# Mutating a minibinder against a blue copper domain protein

The surface covered by this binder was made almost entirely of loops, with a hydrophobic patch of phenylalanine, leucine, isoleucine and proline next to more polar side chains and accessible backbone groups. It belongs to a blue (type 1) copper domain-containing protein from Candidatus Nitrosocosmicus sp. SS.

Target sequence: MIVGPIQNANSQSADTIANHAVVDNRGITNKVSNNSSVIEGVTVRIVPGATLLTDTAYNPNPIKIMRGQTVLWLNEDSGFHTVTSGGVNDPNSGILFDSGLTGPTMLSSKGKTFSYQFNVPGEFPYYCILHPGMVGTVTVT

Starting minibinder, 66 residues: QRLEREYRVRGRATRETDPDTGEEYYRVTFDIIPEDAPDPDRLGPGSERIIARHTKARAERILAKI

A model of the two together, with the target as the first chain:
């Protein structure tokens, strides 16, 4: 499945037609609908069926952000997952961030979230402790 | 979140050798058990078992936390 620009920049103006006001049927909220503010550029979903996936279990992957931004992971799968910093053979797994297998930030079921603010530029791989084939990366500039 | 169930995770590991590479790894078995399970030592309704490979060091750190 390829992103085509239609999903992004062009979507915003894709109803170029979207002289936004034109499409409006009566909603005041129509001006808010496709606006990607600070928040929408920083959410990563753990997709339904993630346990069968590898580098597409976290979506988008990679996610590219600027330093100072916070990534929120939303578990949309019914299973228990983690977002744990590091990768294969990383001796420092979990040291930078870890949603954990205990505690209040567990991604134990659908709807649960975990957030982390990235203040240092770099590449930050992460994975799931319960399903180590699930991998992702946050790219911070 | 009133809809969430509370869970705890228990784990154990066994050392194994990959027959193709000869490399040792730890097979970690995680039991995800609802906090209200009547017998926390047995899998029952609502529980899940997950098996994952980890290095020795990672398995030890994981098991120390749970």
């Amino acid at each position: 499945m390829i992103v085509g620009p239609i999903q992004n920049a062009n979507s915003q103006s894709a109803d170029t037609i979207a002289n936004h006001a034109v499409v409006d049927n009566r909603g005041i909220t129509n001006k808010v609908s496709n606006n990607s503010s600070v928040i929408e550029g920083v959410t990563v979903r753990i997709v339904p069926g993630a346990t069968l996936l590898t580098d597409t279990a976290y979506n988008p992957n990679p996610i590219k952000i600027m330093r100072g931004q916070t990534v929120l992971w939303l578990n949309e799968d019914s299973g228990f997952h983690t977002v744990t910093s590091g990768g294969v053979n990383d001796p420092n797994s979990g040291i930078l961030f870890d949603s954990g297998l205990t505690g209040p930030t567990m991604l134990s079921s659908k709807g649960k979230t975990f957030s982390y603010q990235f203040n240092v530029p770099g590449e930050f791989p992460y994975y799931c402790i319960l399903h180590p084939g699930m991998v992702g990366t946050v790219t911070v500039t | 979140q009133r809809l969430e169930r509370e869970y705890r995770v228990r784990g154990r590991a066994t050392r194994e050798t990959d027959p193709d590479t000869g490399e040792e790894y730890y097979r970690v078995t995680f039991d995800i058990i609802p906090e209200d399970a009547p017998d926390p030592d047995r899998l029952g309704p609502g529980s899940e078992r997950i098996i994952a490979r980890h290095t020795k060091a990672r398995a030890e750190r994981i098991l120390a936390k749970i």

All structures were computer models, and the effects on binding were predicted from their interfaces rather than measured. Each step mutated the binder and was compared with the baseline, the best design up to that point.

## Step 1: Lys65→Ile

Lys65→Ile made the modelled interaction much weaker. The lysine, near the end of the binder's helix, had formed a salt bridge with target Asp98. Isoleucine has no charge to offer that carboxylate, which may explain the loss, but the variant could not be placed reliably on the target. The starting design remained the baseline.

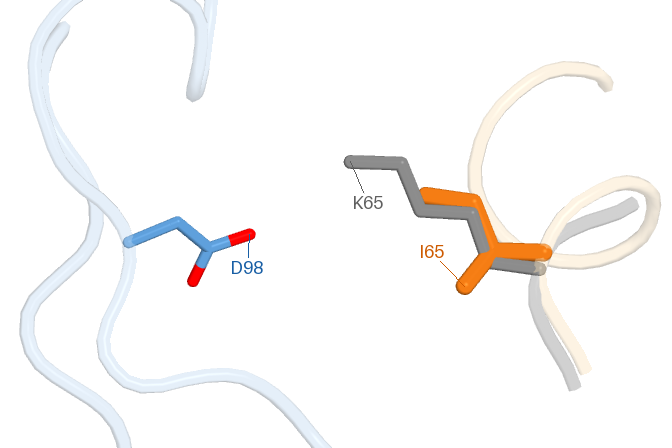
Lys65→Ile, overlaid on the earlier pose, with the old side chain in gray, the new one in orange and target Asp98 in blue. Only one of the repeated predictions is pictured each time, with dashes for its possible hydrogen bonds; the discussion ignores those that don't recur across predictions.

## Step 2: Ile66→Val

With Ile66→Val, the predicted interaction got weaker. The binder's terminal isoleucine had rested against target Leu101. Valine is one carbon smaller and perhaps reached that leucine less well, although its placement was too uncertain to tell. Ile66 stayed.

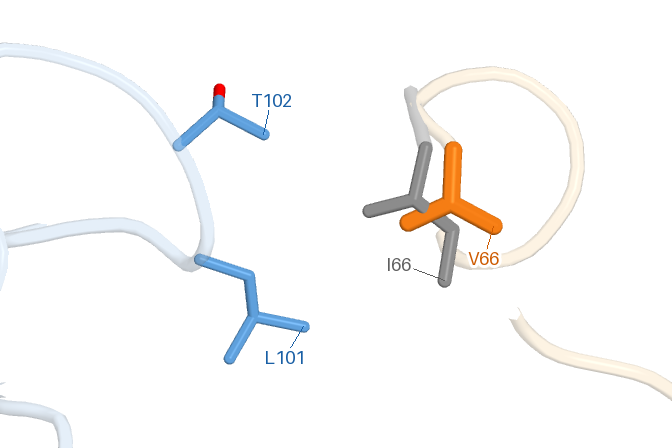
Ile66→Val, overlaid on the earlier pose, with target Leu101 and Thr102.

## Step 3: His54→Leu

His54→Leu weakened the modelled interaction sharply and was discarded. From the binder's third strand, histidine had hydrogen-bonded to the backbone of target Ile129 while lying against Ile129 and Pro132. Leucine offers hydrophobic bulk, but its side chain cannot hydrogen-bond. That was a plausible cause, though no dependable binding geometry emerged to confirm it.

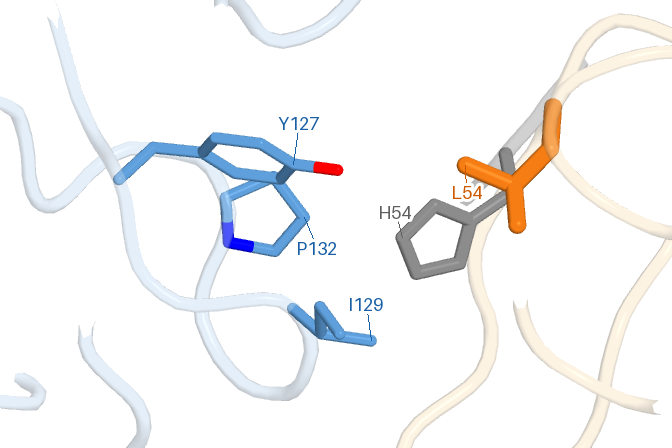
His54→Leu beside target Tyr127, Ile129 and Pro132.

## Step 4: Arg58→Asp and Arg61→Lys

Together, Arg58→Asp and Arg61→Lys gave a far weaker predicted interaction, and the pair was dropped. On the binder's helix, Arg58 had leaned on target Tyr127 and hydrogen-bonded to it, while Arg61 had bonded to the backbone of target Pro91. Aspartate reverses the charge and has much less reach, whereas lysine is a milder change. With both mutated and the pose unresolved, their effects could not be separated.

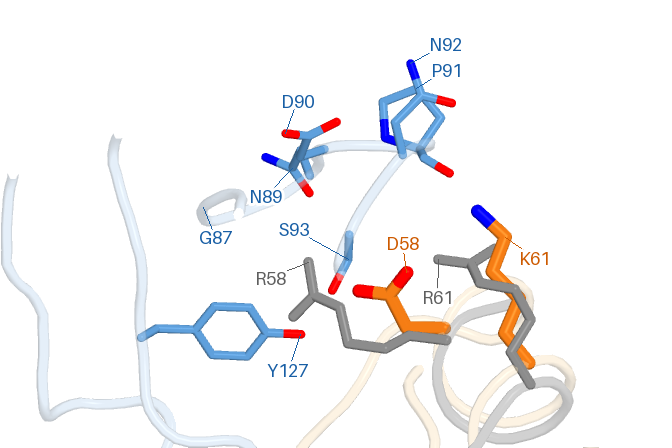
Arg58→Asp and Arg61→Lys, overlaid on the earlier pose, with target residues including Pro91, Ser93 and Tyr127.

## Step 5: Glu4→Asp and Ala52→Tyr

The modelled interaction became weaker with Glu4→Asp and Ala52→Tyr. In the binder's opening loop, Glu4 had made a salt bridge with target Lys112, whereas the shorter aspartate touched Lys110. On the third strand, Tyr52 kept alanine's contact with target Pro132 and added a hydrogen bond to the Leu130 backbone.

The binder also shifted. Its Glu6 gained hydrogen bonds to target Ser108 and Ser109, but its Ile32 left target Phe80 and its His54 let go of Ile129. Those losses may have outweighed the new bonds. Neither mutation was kept.

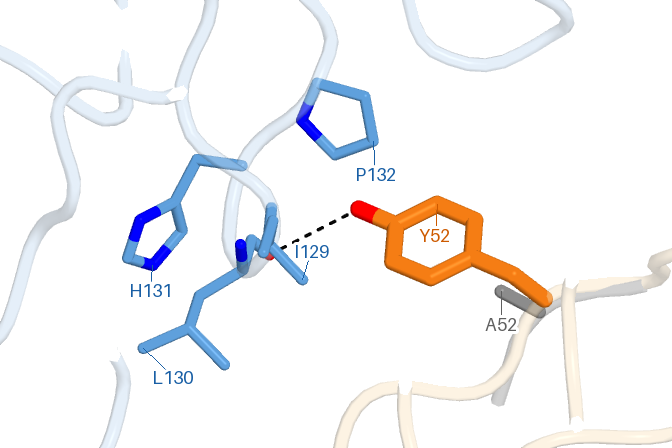
Ala52→Tyr with target Ile129, Leu130, His131 and Pro132, the old binder overlaid on the new pose.

## Step 6: Ala57→Arg and Arg58→Gln

Ala57→Arg and Arg58→Gln made the modelled interaction much stronger. Both sat on the binder's helix. Ala57 had made no lasting contact, while the longer arginine just grazed target Pro91 and Asn92. Gln58 preserved the hydrogen bond to target Tyr127 and added one to Ser93.

Glutamine's amide can both donate and accept hydrogen bonds, which may suit this polar part of the target, but neither mutation was tested alone. Both were carried into the new baseline.

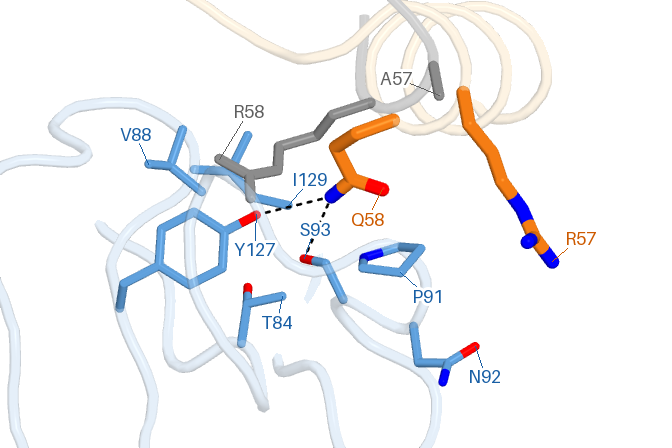
Ala57→Arg and Arg58→Gln among target residues including Pro91, Asn92, Ser93 and Tyr127.

## Step 7: Glu4→Trp and His54→Met

Combining Glu4→Trp with His54→Met left the predicted interaction much weaker, so the baseline stood. Glu4 had lain against target Lys112, while tryptophan only brushed Ser109. Met54 had no stable contact to replace histidine's packing and backbone hydrogen bond at target Ile129, and binder Ile50 lost touch with target His131. Like leucine, methionine lacks histidine's polar ring, so the result was consistent with step 3, although the tryptophan could also have contributed.

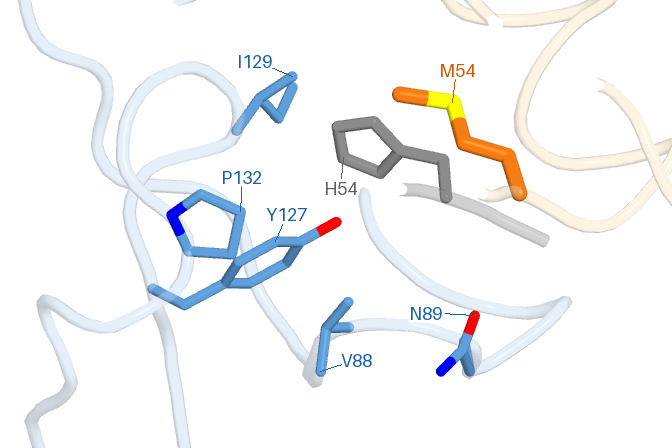
His54→Met with target Val88, Asn89, Tyr127, Ile129 and Pro132.

## Step 8: Phe30→Tyr

Phe30→Tyr greatly weakened the computed interaction. On the binder's second strand, either ring nestled against target Leu101, Ile129 and Leu130, so the contact changes lay elsewhere. Binder Glu4 gained target Lys110, and Glu6 bonded to Ser108 and Ser109, but binder Ala52 lost Pro132 and His54 lost its hold on Ile129. The added hydroxyl probably fitted poorly among hydrophobic side chains and disturbed the third strand's contacts. Phenylalanine was retained.

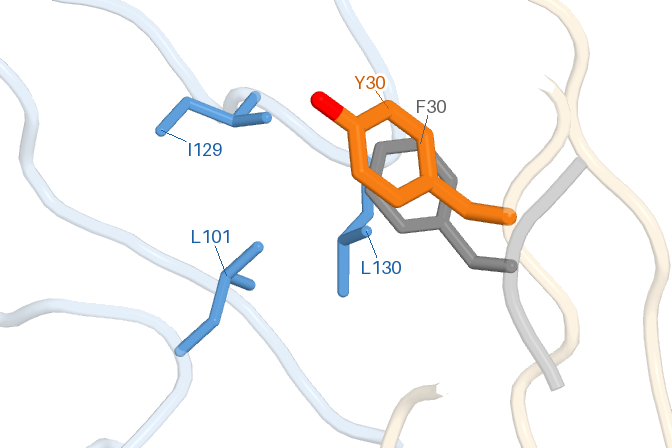
Phe30→Tyr with target Leu101, Ile129 and Leu130.

## Step 9: Lys65→Val

After Lys65→Val, the modelled interaction was essentially unchanged, and the baseline kept its lysine. In this design, Lys65 only skimmed target Asp98 and Thr102, and valine kept a faint contact with Thr102. There was no longer a firm salt bridge to lose, which may be why valine was tolerated here when the similar isoleucine had been costly in the starting design.

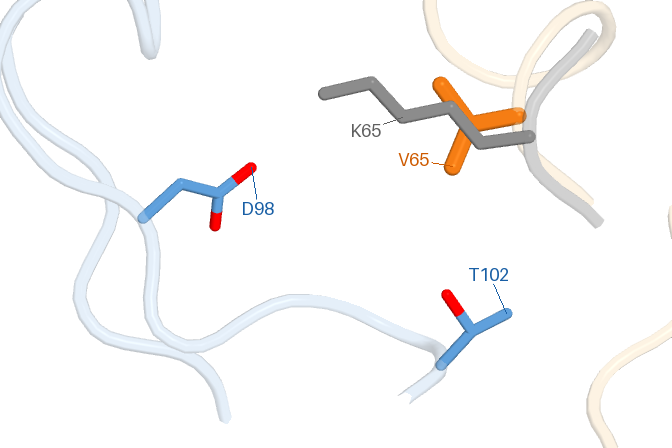
Lys65→Val near target Asp98 and Thr102.

## Step 10: Arg5→Asn and Phe30→Met

Arg5→Asn with Phe30→Met produced a much weaker predicted interaction, and neither was adopted. Binder loop residue 5 lost its marginal contact with target Ser109. Met30 still touched target Leu130 but exchanged Leu101 and Ile129 for Phe80.

As the binder moved, its Glu48 met target Phe80, and its His54 gained contact with Leu130 and Pro132 but lost the Ile129 backbone bond. Binder Val9 also left Leu101, and Ala52 left Pro132. A flexible methionine may have located the binder less precisely than a rigid ring, though this step did not isolate it.

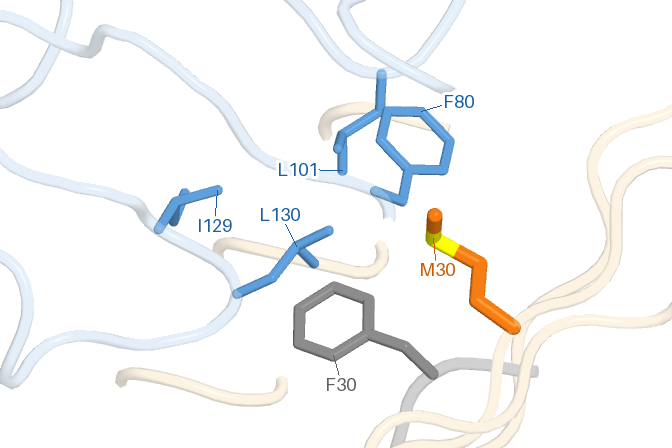
Phe30→Met with target Phe80, Leu101, Ile129 and Leu130.

## Step 11: Lys65→Tyr

The computed interaction was far weaker with Lys65→Tyr, which was rejected. Tyrosine settled against target Gly100 in place of lysine's light contacts with Asp98 and Thr102. Since valine had removed the charge harmlessly on the same baseline, the bulky ring was the likelier problem, although the contacts alone did not explain so large an effect.

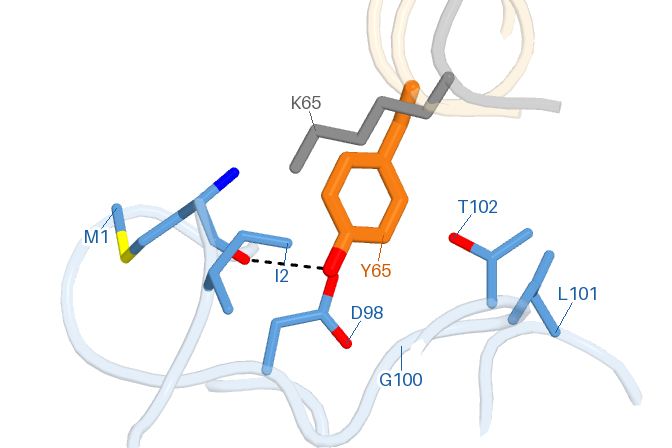
Lys65→Tyr with target residues including Asp98, Gly100, Leu101 and Thr102.

## Step 12: Phe30→Val

Phe30→Val made the predicted interaction much weaker and was not kept. The variant had no trustworthy pose, but valine was probably too small to span target Leu101, Ile129 and Leu130 as phenylalanine had. Taken with tyrosine and methionine, this suggested a preference for a large, flat and wholly nonpolar side chain.

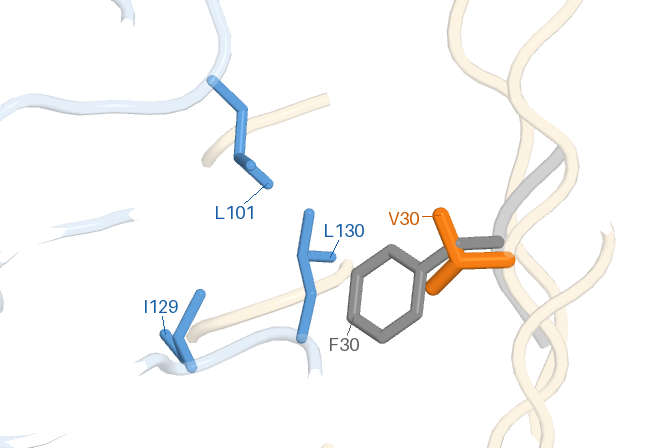
Phe30→Val beside target Leu101, Ile129 and Leu130.

## Step 13: Thr55→Val

A large weakening of the modelled interaction followed Thr55→Val. Threonine, in the loop between the binder's third strand and helix, had contacted target Asn89. Valine has nearly the same shape, with a methyl replacing the hydroxyl, so that hydroxyl may have suited the polar neighbour or supported the loop. The variant's placement was too uncertain to establish a cause. Thr55 stayed.

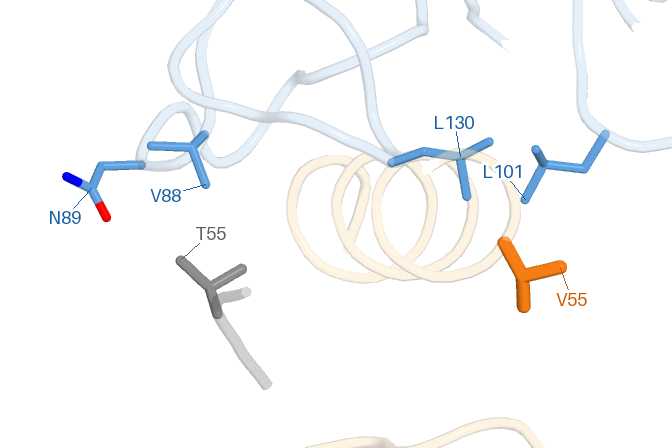
Thr55→Val, overlaid on the earlier pose, with target Val88, Asn89, Leu101 and Leu130.

## Step 14: Arg61→Lys

Arg61→Lys strengthened the modelled interaction and joined the baseline. By this point, the arginine on the binder's helix hydrogen-bonded to the backbone of target Ser93, and lysine did the same. The contacts therefore did not explain the gain, though the smaller charged tip may have fitted the loop more easily. The result also cast suspicion on Arg58→Asp in step 4, with the caveat that the surrounding sequence had since changed.

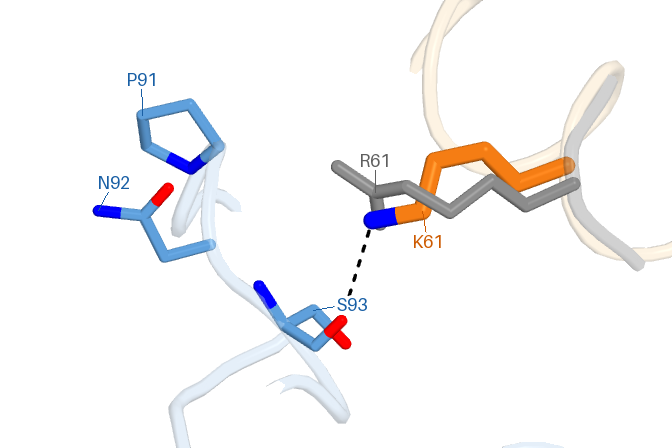
Arg61→Lys next to target Pro91, Asn92 and Ser93.

## Step 15: Lys61→His

With Lys61→His, the predicted interaction became weaker. The hydrogen bond to the target's Ser93 backbone disappeared, and histidine found no consistent partner. Shorter than lysine or arginine and usually uncharged, it probably could not reach the backbone as they had. Lys61 was retained.

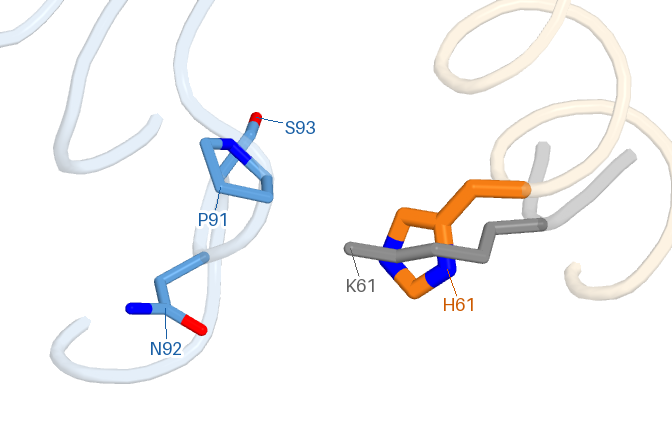
Lys61→His with target Pro91, Asn92 and Ser93.

## Step 16: Arg53→Phe and Arg57→Gln

Arg53→Phe and Arg57→Gln together weakened the modelled interaction severely, leaving the baseline unchanged. Arg53, on the binder's third strand, had lightly touched target Val88 and Pro132, while Arg57 on the helix by now rested against target Pro91. Each mutation removed a long, positively charged side chain. Either reach or charge could have mattered, but without a reliable pose or separate variants the cause remained open.

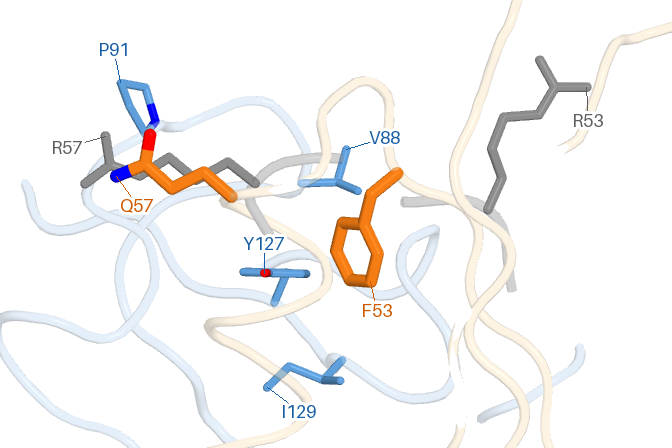
Arg53→Phe and Arg57→Gln, overlaid on the earlier pose, with target Val88, Pro91, Tyr127 and Ile129.

## The final design: Ala57→Arg, Arg58→Gln and Arg61→Lys

The best design came from step 14 and carried Ala57→Arg, Arg58→Gln and Arg61→Lys, all on the helix. Its interface was modelled with confidence, and its predicted interaction was much stronger than that of the starting design.

Final sequence: QRLEREYRVRGRATRETDPDTGEEYYRVTFDIIPEDAPDPDRLGPGSERIIARHTKRQAEKILAKI

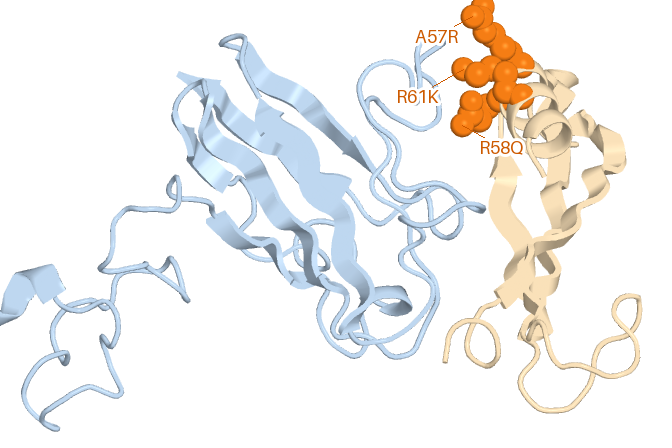
The final complex, with the target in pale blue, the binder in pale orange and the mutated side chains Arg57, Gln58 and Lys61 as orange spheres.

## What this target wants from a binder

The predictions favored nonpolar cover for the hydrophobic patch, especially binder Phe30 against target Leu101, Ile129 and Leu130. Around it, binder Val9 and Ile32 covered target Phe80, Ile50 met Leu130 and His131, Ala52 met Pro132, and Ile62 met Ile129. At binder position 66, beside target Leu101, isoleucine did better than valine.

They also favored specific polar partners: binder His54 for the target's Ile129 backbone, Thr55 beside Asn89, and Gln58 for Ser93 and Tyr127, accompanied by Arg57 against Pro91. Binder position 61 did best with a long hydrogen-bond donor for the Ser93 backbone, with lysine ahead of arginine.

The changes to avoid, according to the models, were shrinking Phe30 or adding a hydroxyl to it, putting aliphatic side chains at positions 54 or 55, and placing tyrosine at position 65. Removing the charge at 65 was tolerated only in a design where its salt bridge had already faded. New contacts elsewhere never made up for the predicted loss in variants where binder His54 gave up its bond to the target's Ile129 backbone.